Client: What is the target, and what is its site like?

Consultant: It is a nuclease from Chitinophaga, or possibly one domain of it. The site is mostly loops, rich in acidic residues, with a few hydrophobic side chains among them.

Client: Here is the target sequence: MQNHSLLEQLNNQIAGILFYSESEYPLTILEWGVLPAAGVQQKIAALHDVESQVVRSVDAVTFFDQICNPADPNDMPMVANAQRFHELYLFLKENLSDIQVSRVETGTSIPVYITGHQPDGTCIALATTSIES

And here is the starting binder, a nanobody: EVQLVESGGGLVQAGGSLRLSCAASGRTSRISATGWFRQAPGKERTFVARIFKRRGRTYYADSVKGRFTISRDNAKNTVYLQMNSLKPEDTAIYYCAAMTFGFLFYFETYWGQGTQVTVSS

Co-folded model of the target and the binder:
């Protein structure tokens, strides 16, 4: 018998999709416990041992709009991946609050976090990497 | 700006082979992936194959898996499509396409002018 928890559903949502940049990385789930939405960037800064100004916010709507709307509708692999991200974004909005996107701008390898909060105040994060030379 | 020049197209008998080349020039440092699309007469342009520059990951349309192989020579900024066991259904204009990673997680795609592949029975 399979459990249908939020995290199990989230894992199904991210299975097999890739975040594309100059390279490609999967998404992984992190559980950060009770953490105020205003504290997310400080948490990320501490995790990477950087100053808080290195952690940059990205507008979540813009982030997902770019990924979900590939320029070429005939590029079927990119369209398929974009559809998976669209479904993920809908899932996040339905189940979590305070969706934030953060980048750790330390060089070519940029950690990217998509975070949201459960009703009990716990923070869930999806981690990936952007390669930008 | 990225400029792409395709070569290697032509007329070939069914069961034969061709190798297409796509040479990239200009601002090639931000190319994430290069690949091939094709457009048969009266049909939409469709994805054929793609290779990612940094880690070499490849993708193929189901219709060409096992027959076509994409590869990359990074020193020459050139991508190759080896097409084996060609069928009349492979007849199309083949377009090289380079994806560059741009601002705010946006990809810009640059296209070559295309090369004709004709497979006769």
């Amino acid at each position: 018998m399979q459990n249908h928890s939020l995290l199990e559903q989230l894992n199904n949502q991210i299975a097999g999709i890739l975040f594309y940049s100059e390279s490609e990385y999967p998404l992984t789930i992190l559980e950060w416990g009770v953490l105020p939405a205003a504290g997310v960037q400080q948490k990320i800064a501490a995790l990477h041992d950087v100053e808080s100004q290195v952690v940059r916010s990205v507008d979540a709507v813009t982030f997902f709009d770019q990924i979900c709307n590939p320029a070429d509708p005939n590029d079927m692999p990119m369209v398929a991946n974009a559809q998976r991200f669209h479904e993920l974004y809908l899932f996040l909005k339905e189940n979590l609050s305070d969706i934030q996107v953060s980048r750790v701008e330390t060089g070519t390898s940029i950690p990217v976090y998509i975070t949201g909060h459960q009703p009990d105040g716990t923070c869930i994060a999806l981690a990936t990497t952007s390669i930008e030379s | 700006e990225v400029q792409l020049v395709e070569s290697g197209g032509g007329l070939v008998q069914a069961g034969g082979s061709l190798r297409l080349s796509c040479a990239a020039s200009g601002r090639t440092s931000r190319i994430s992936a290069t690949g091939w699309f094709r457009q048969a007469p009266g049909k939409e342009r469709t994805f054929v194959a793609r290779i990612f520059k940094r880690r070499g990951r490849t993708y193929y349309a189901d219709s060409v898996k096992g027959r076509f192989t994409i590869s990359r020579d990074n020193a020459k900024n050139t991508v190759y499509l080896q097409m084996n066991s060609l069928k009349p259904e492979d007849t199309a204009i083949y377009y090289c396409a380079a994806m560059t990673f741009g601002f705010l997680f946006y990809f810009e795609t640059y296209w070559g002018q295309g090369t004709q592949v004709t497979v006769s029975s």

Consultant: Numbering runs sequentially along each chain, with no antibody scheme. Every structure and outcome we discuss is computed, and none is measured.

Client: The first trial combines R50Q, F101W and F107G. Binder R50 forms a salt bridge with target D75, while in CDR3, F101 touches target S21, E22 and E132, and F107 touches target Y20, S21 and M78. Is binding preserved, improved or reduced?

Consultant: Greatly reduced, by prediction. The binder cannot be placed reliably, so its new contacts are unknown. Losing a charge pair and an aromatic ring could both matter, but no substitution can be singled out. The starting design remains our template, meaning the best design so far.

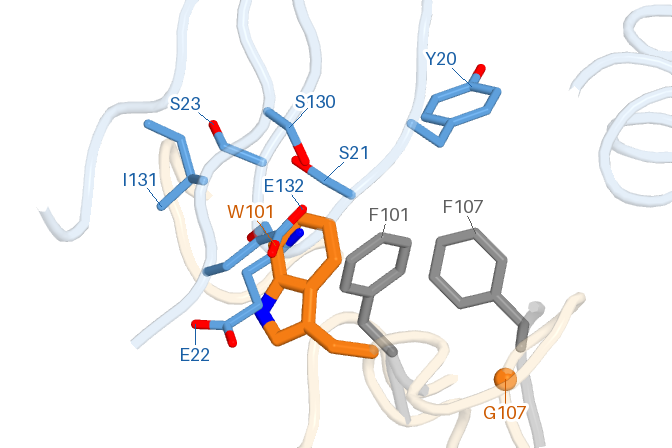
F101W and F107G overlaid on the earlier pose, with old side chains gray, new ones orange, and target residues, including Y20, S21, E22 and E132, blue. Dashes in these pictures mark polar contacts in a single prediction; the text goes by what most predictions agree on, which may be fewer bonds.

Client: Next come R50W, R54E and M99W. R50 pairs with target D75, R54 pairs with target E22 and rests against S23 and I131, and M99 meets target M78. Are these tolerated without loss of affinity?

Consultant: No, predicted affinity falls sharply, and no dependable arrangement emerges. Removing two arginines and adding a carboxylate probably suits this acidic surface poorly, though the bulky tryptophans may also interfere.

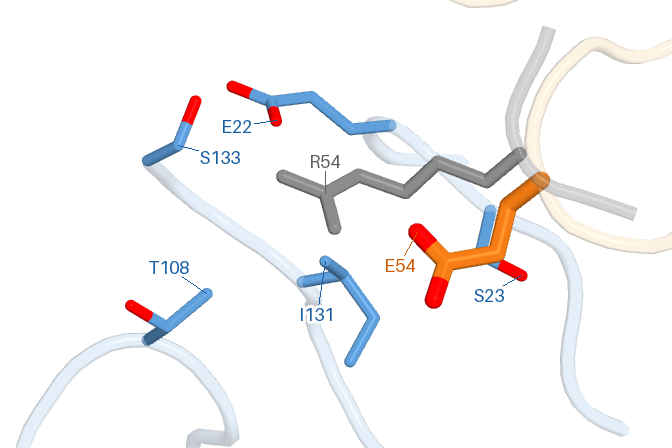
R54E with target E22, S23 and I131.

Client: What is the expected outcome of R54G alone, at that CDR2 arginine beside target E22, S23 and I131?

Consultant: Probably diminished binding. Glycine only grazes target E22 and S23. Binder R55 also loses its hydrogen bond to the target E24 backbone, and F101 leaves target E22. The arginine seems to supply charge and reach while steadying nearby contacts.

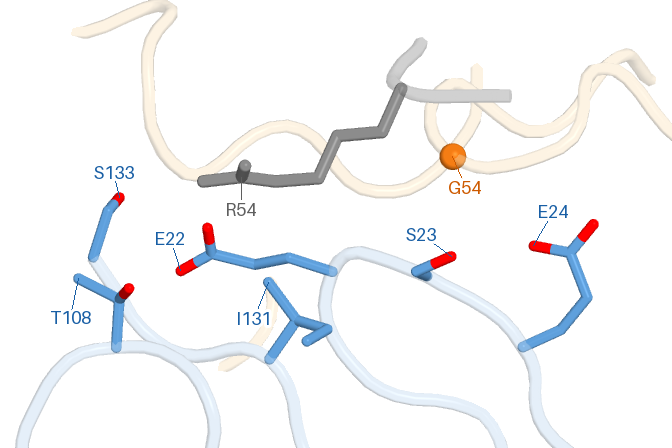
R54G with target E22, S23, E24 and I131.

Client: Binder F52 lies against target Y20. Should I worry that F52H might wreck binding?

Consultant: No, it seems to leave predicted binding alone. Histidine still meets target Y20, suggesting that another flat ring can serve. Elsewhere, the binder gains contacts with target N74, P77 and M78, without clear benefit. The template keeps F52.

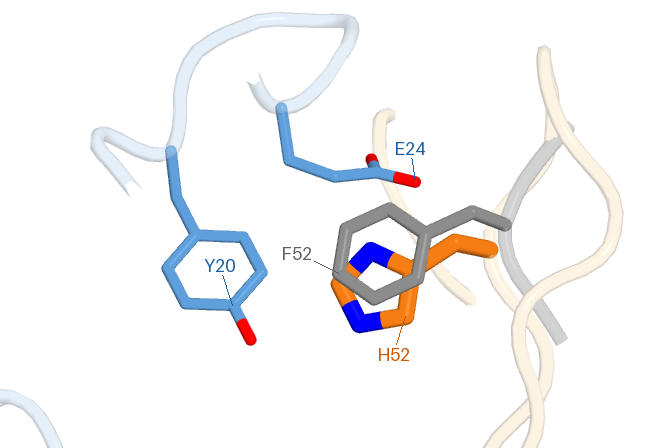
F52H with target Y20 and E24.

Client: Are F52I, R54Y and F101D together harmful or helpful? F52 touches target Y20, R54 touches target E22, S23 and I131, and F101 touches target S21, E22 and E132.

Consultant: Very harmful in the prediction, with no trustworthy placement. Removing a positive charge and adding a negative one near target E22 plausibly causes repulsion, but the three effects cannot be separated.

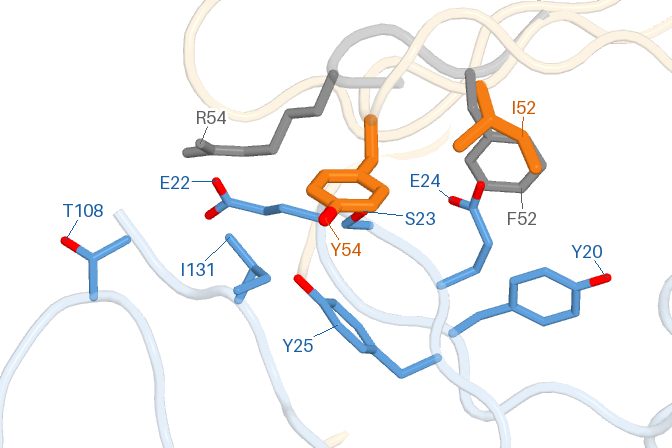
R54Y and F52I overlaid on the earlier pose, with target Y20, E22, S23 and I131.

Client: Binder F107 sits against target Y20, S21 and M78. What is your verdict on F107Y: a help, a hindrance or neither?

Consultant: Neither, really, as modelled. Tyrosine hydrogen bonds to the backbone of target A71 and D72 and touches A71 and M78. However, binder S32 loses a hydrogen bond, and F101 trades target E22 and E132 for Y20 and M78. Gains and losses may cancel, and F107 stays.

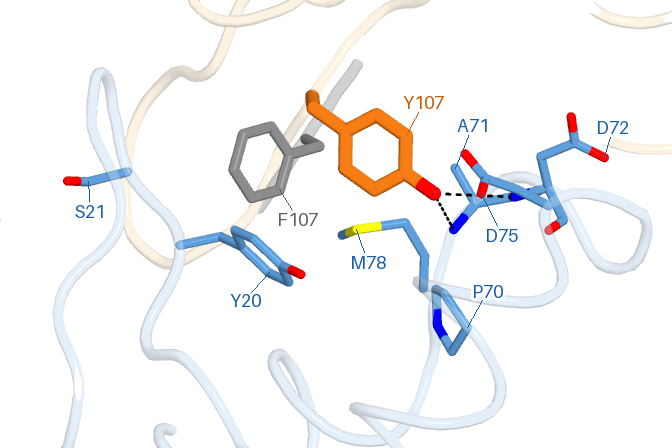
F107Y with target Y20, A71, D72 and M78.

Client: In CDR1, S32 hydrogen bonds to the target S21 backbone and touches E22. Does S32L preserve, improve or reduce binding?

Consultant: It improves predicted binding. Leucine settles against target Y20 and S23, while binder R30 and R54 gain contacts with target E22. The added nonpolar packing appears to outweigh losing the serine's hydrogen bond and another between binder Y59 and target Y20. S32L enters the template.

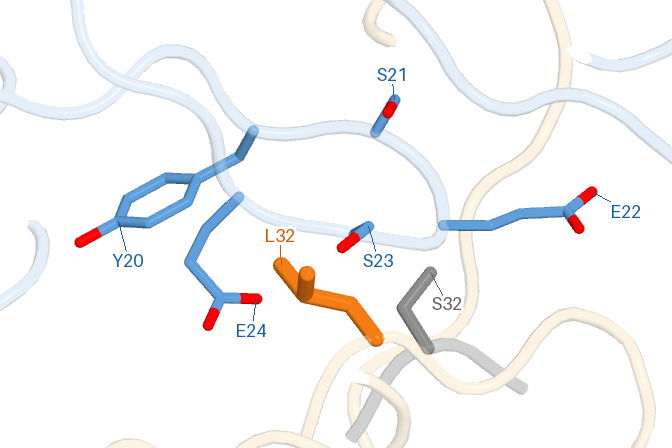
S32L with target Y20, S21, E22 and S23.

Client: Now R30E, L32V and L104A. R30 pairs with target E22 and hydrogen bonds to the S133 backbone, L32 meets target Y20 and S23, and L104 brushes target Q66. Are they tolerated?

Consultant: No, much of the predicted affinity is lost, and the binder shifts. E30 and A104 make no lasting contact, and V32 touches target E22 instead. Charge reversal near that glutamate and a shorter side chain at binder position 32 are both plausible causes.

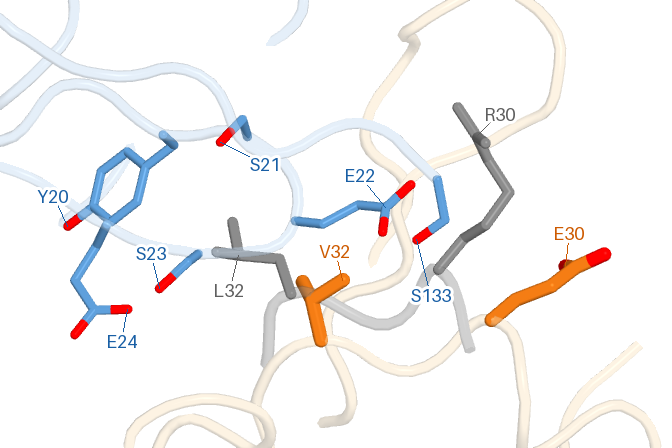
L32V and R30E with target Y20, E22, S23 and S133.

Client: What should I expect from L104G alone, where the leucine just skims target Q66?

Consultant: Probably unchanged binding. Glycine also skims Q66, and binder F105 loses contact with target F63. The leucine side chain seems to contribute little, though the template stays as it is.

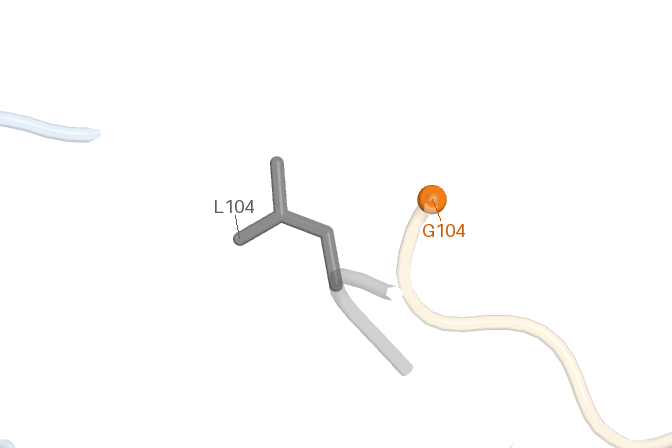
L104G, with the old binder overlaid on the new pose and no target residue near enough to draw.

Client: Should I worry about R30Y, L32G and F107Y together? R30 engages target E22 and S133, L32 meets target Y20 and S23, and F107 meets target Y20 and S21.

Consultant: Yes, binding is predicted to worsen. Y30 has no stable partner, G32 hardly reaches target E22, and Y107 touches target M78 and hydrogen bonds to the A71 backbone. Since F107Y alone is neutral in the starting design, the CDR1 pair is the likelier cause.

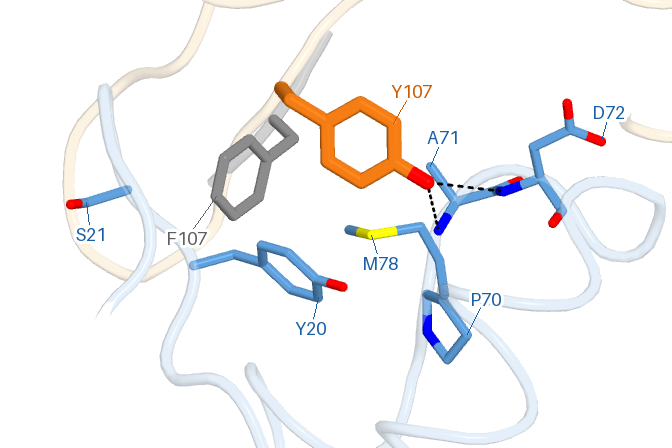
F107Y with target Y20, S21, A71 and M78.

Client: Binder Y59 now makes only glancing contact with target L18 and Y20. Is Y59L harmful or helpful?

Consultant: Helpful, the prediction says. Leucine rests against target P77. A smaller side chain may fit here more easily than a tyrosine that has lost its hydrogen bond. Y59L joins S32L in the template.

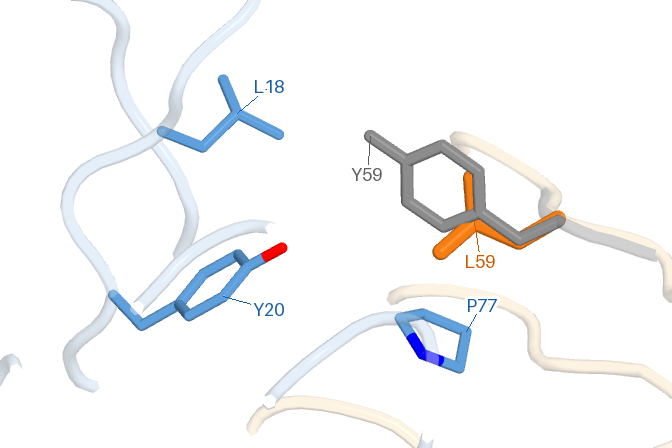
Y59L with target L18, Y20 and P77.

Client: And your verdict on F105G? In this template, the phenylalanine only brushes target Q66 and R103.

Consultant: Neither help nor hindrance, as computed. Glycine keeps a faint contact with target Q66, so the ring looks dispensable. The template is unchanged.

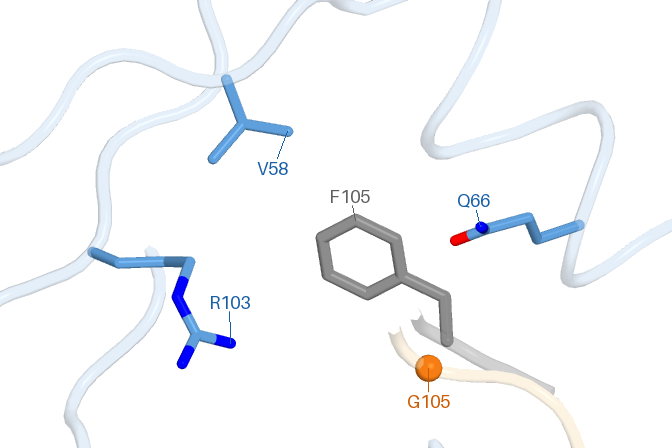
F105G with target V58, Q66 and R103.

Client: Next are L104G, F105G and T109Y. L104 grazes target Q66, F105 grazes target Q66 and R103, and T109 has no consistent target contact. Is binding preserved, improved or reduced?

Consultant: Improved, by prediction. Y109 lies against target A71, D72 and D75 and hydrogen bonds to D75. The G104 backbone hydrogen bonds to target Q66, which binder Y106 now touches, while G105 has no lasting contact. Each glycine is neutral alone, making the tyrosine a tempting explanation, but together they may also let CDR3 settle differently. All three enter the template and share the credit.

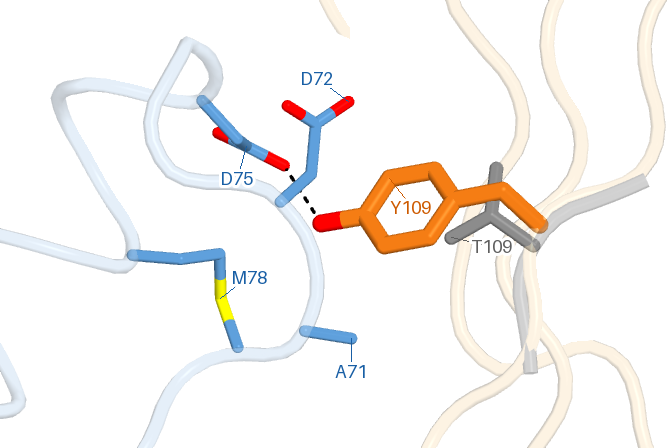
T109Y with target A71, D72, D75 and M78.

Client: Binder T100 makes no sustained contact with the target. Is T100V tolerated?

Consultant: Yes, with predicted affinity about the same. Valine finds no partner either, so exchanging a hydroxyl for a methyl probably matters little here. T100 stays.

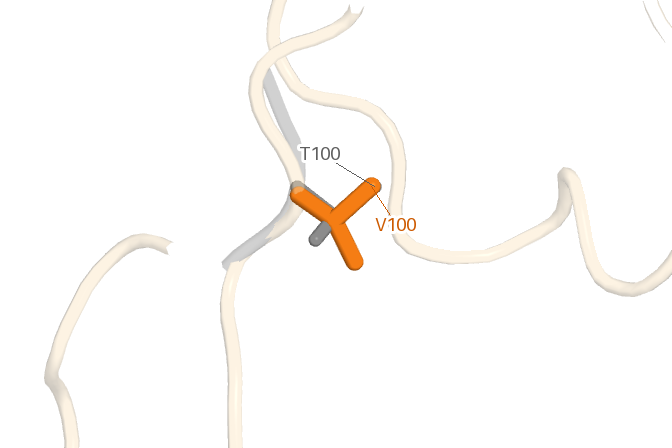
T100V, with no target residue near enough to draw.

Client: Binder L59 rests against target P77. What is the expected outcome of L59D?

Consultant: Probably unchanged binding. Aspartate scarcely reaches P77, while binder R50 and F52 gain contact with target M78. Hydrophobic contact with the proline therefore seems optional at this position, and the benefit of Y59L may come from shedding the bulky ring. L59 stays.

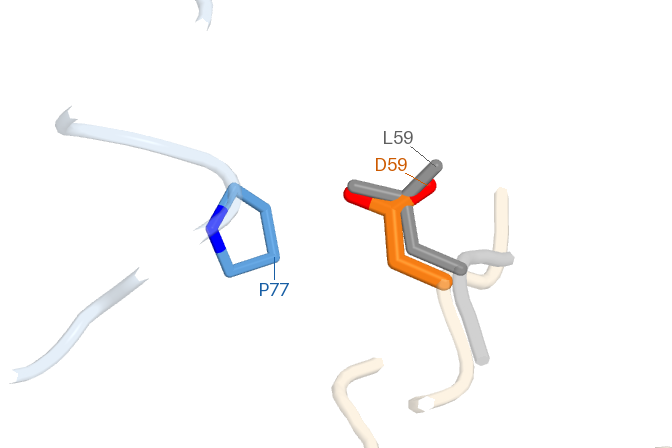
L59D with target P77.

Client: Which design is best overall?

Consultant: The one carrying S32L, Y59L, L104G, F105G and T109Y. It is predicted to do far better than the start, with a confidently modelled interface. Its sequence is: EVQLVESGGGLVQAGGSLRLSCAASGRTSRILATGWFRQAPGKERTFVARIFKRRGRTLYADSVKGRFTISRDNAKNTVYLQMNSLKPEDTAIYYCAAMTFGFGGYFEYYWGQGTQVTVSS

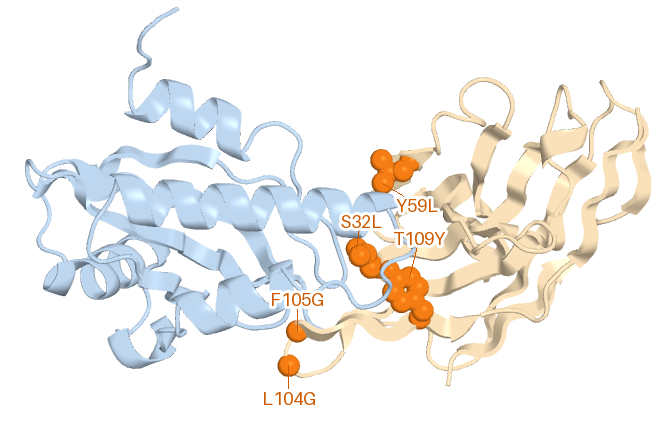
The final complex, with the target pale blue, the binder pale orange, and side chains that differ from the start as orange spheres.

Client: So what does this target want from a binder?

Consultant: The predictions favor arginines facing its acidic loops: binder R45, R50 and R57 pair with target D72, D75 and E24, respectively. R54 is worth keeping too, although in the final design it lies against target S23 and I131 without its earlier salt bridge.

Around target Y20 and its loop, they favor leucine at binder position 32 and rings at 52, 101 and 107. Binder F47 and M99 cover target P77 and M78, and position 59 does better with leucine or aspartate than with tyrosine. In CDR3, they favor tyrosine at 109, reaching target D75, together with glycines at 104 and 105.

They disfavor trimming R54 to glycine, and combinations that strip away the arginines at 30, 50 or 54, especially those that also place acidic side chains near target E22.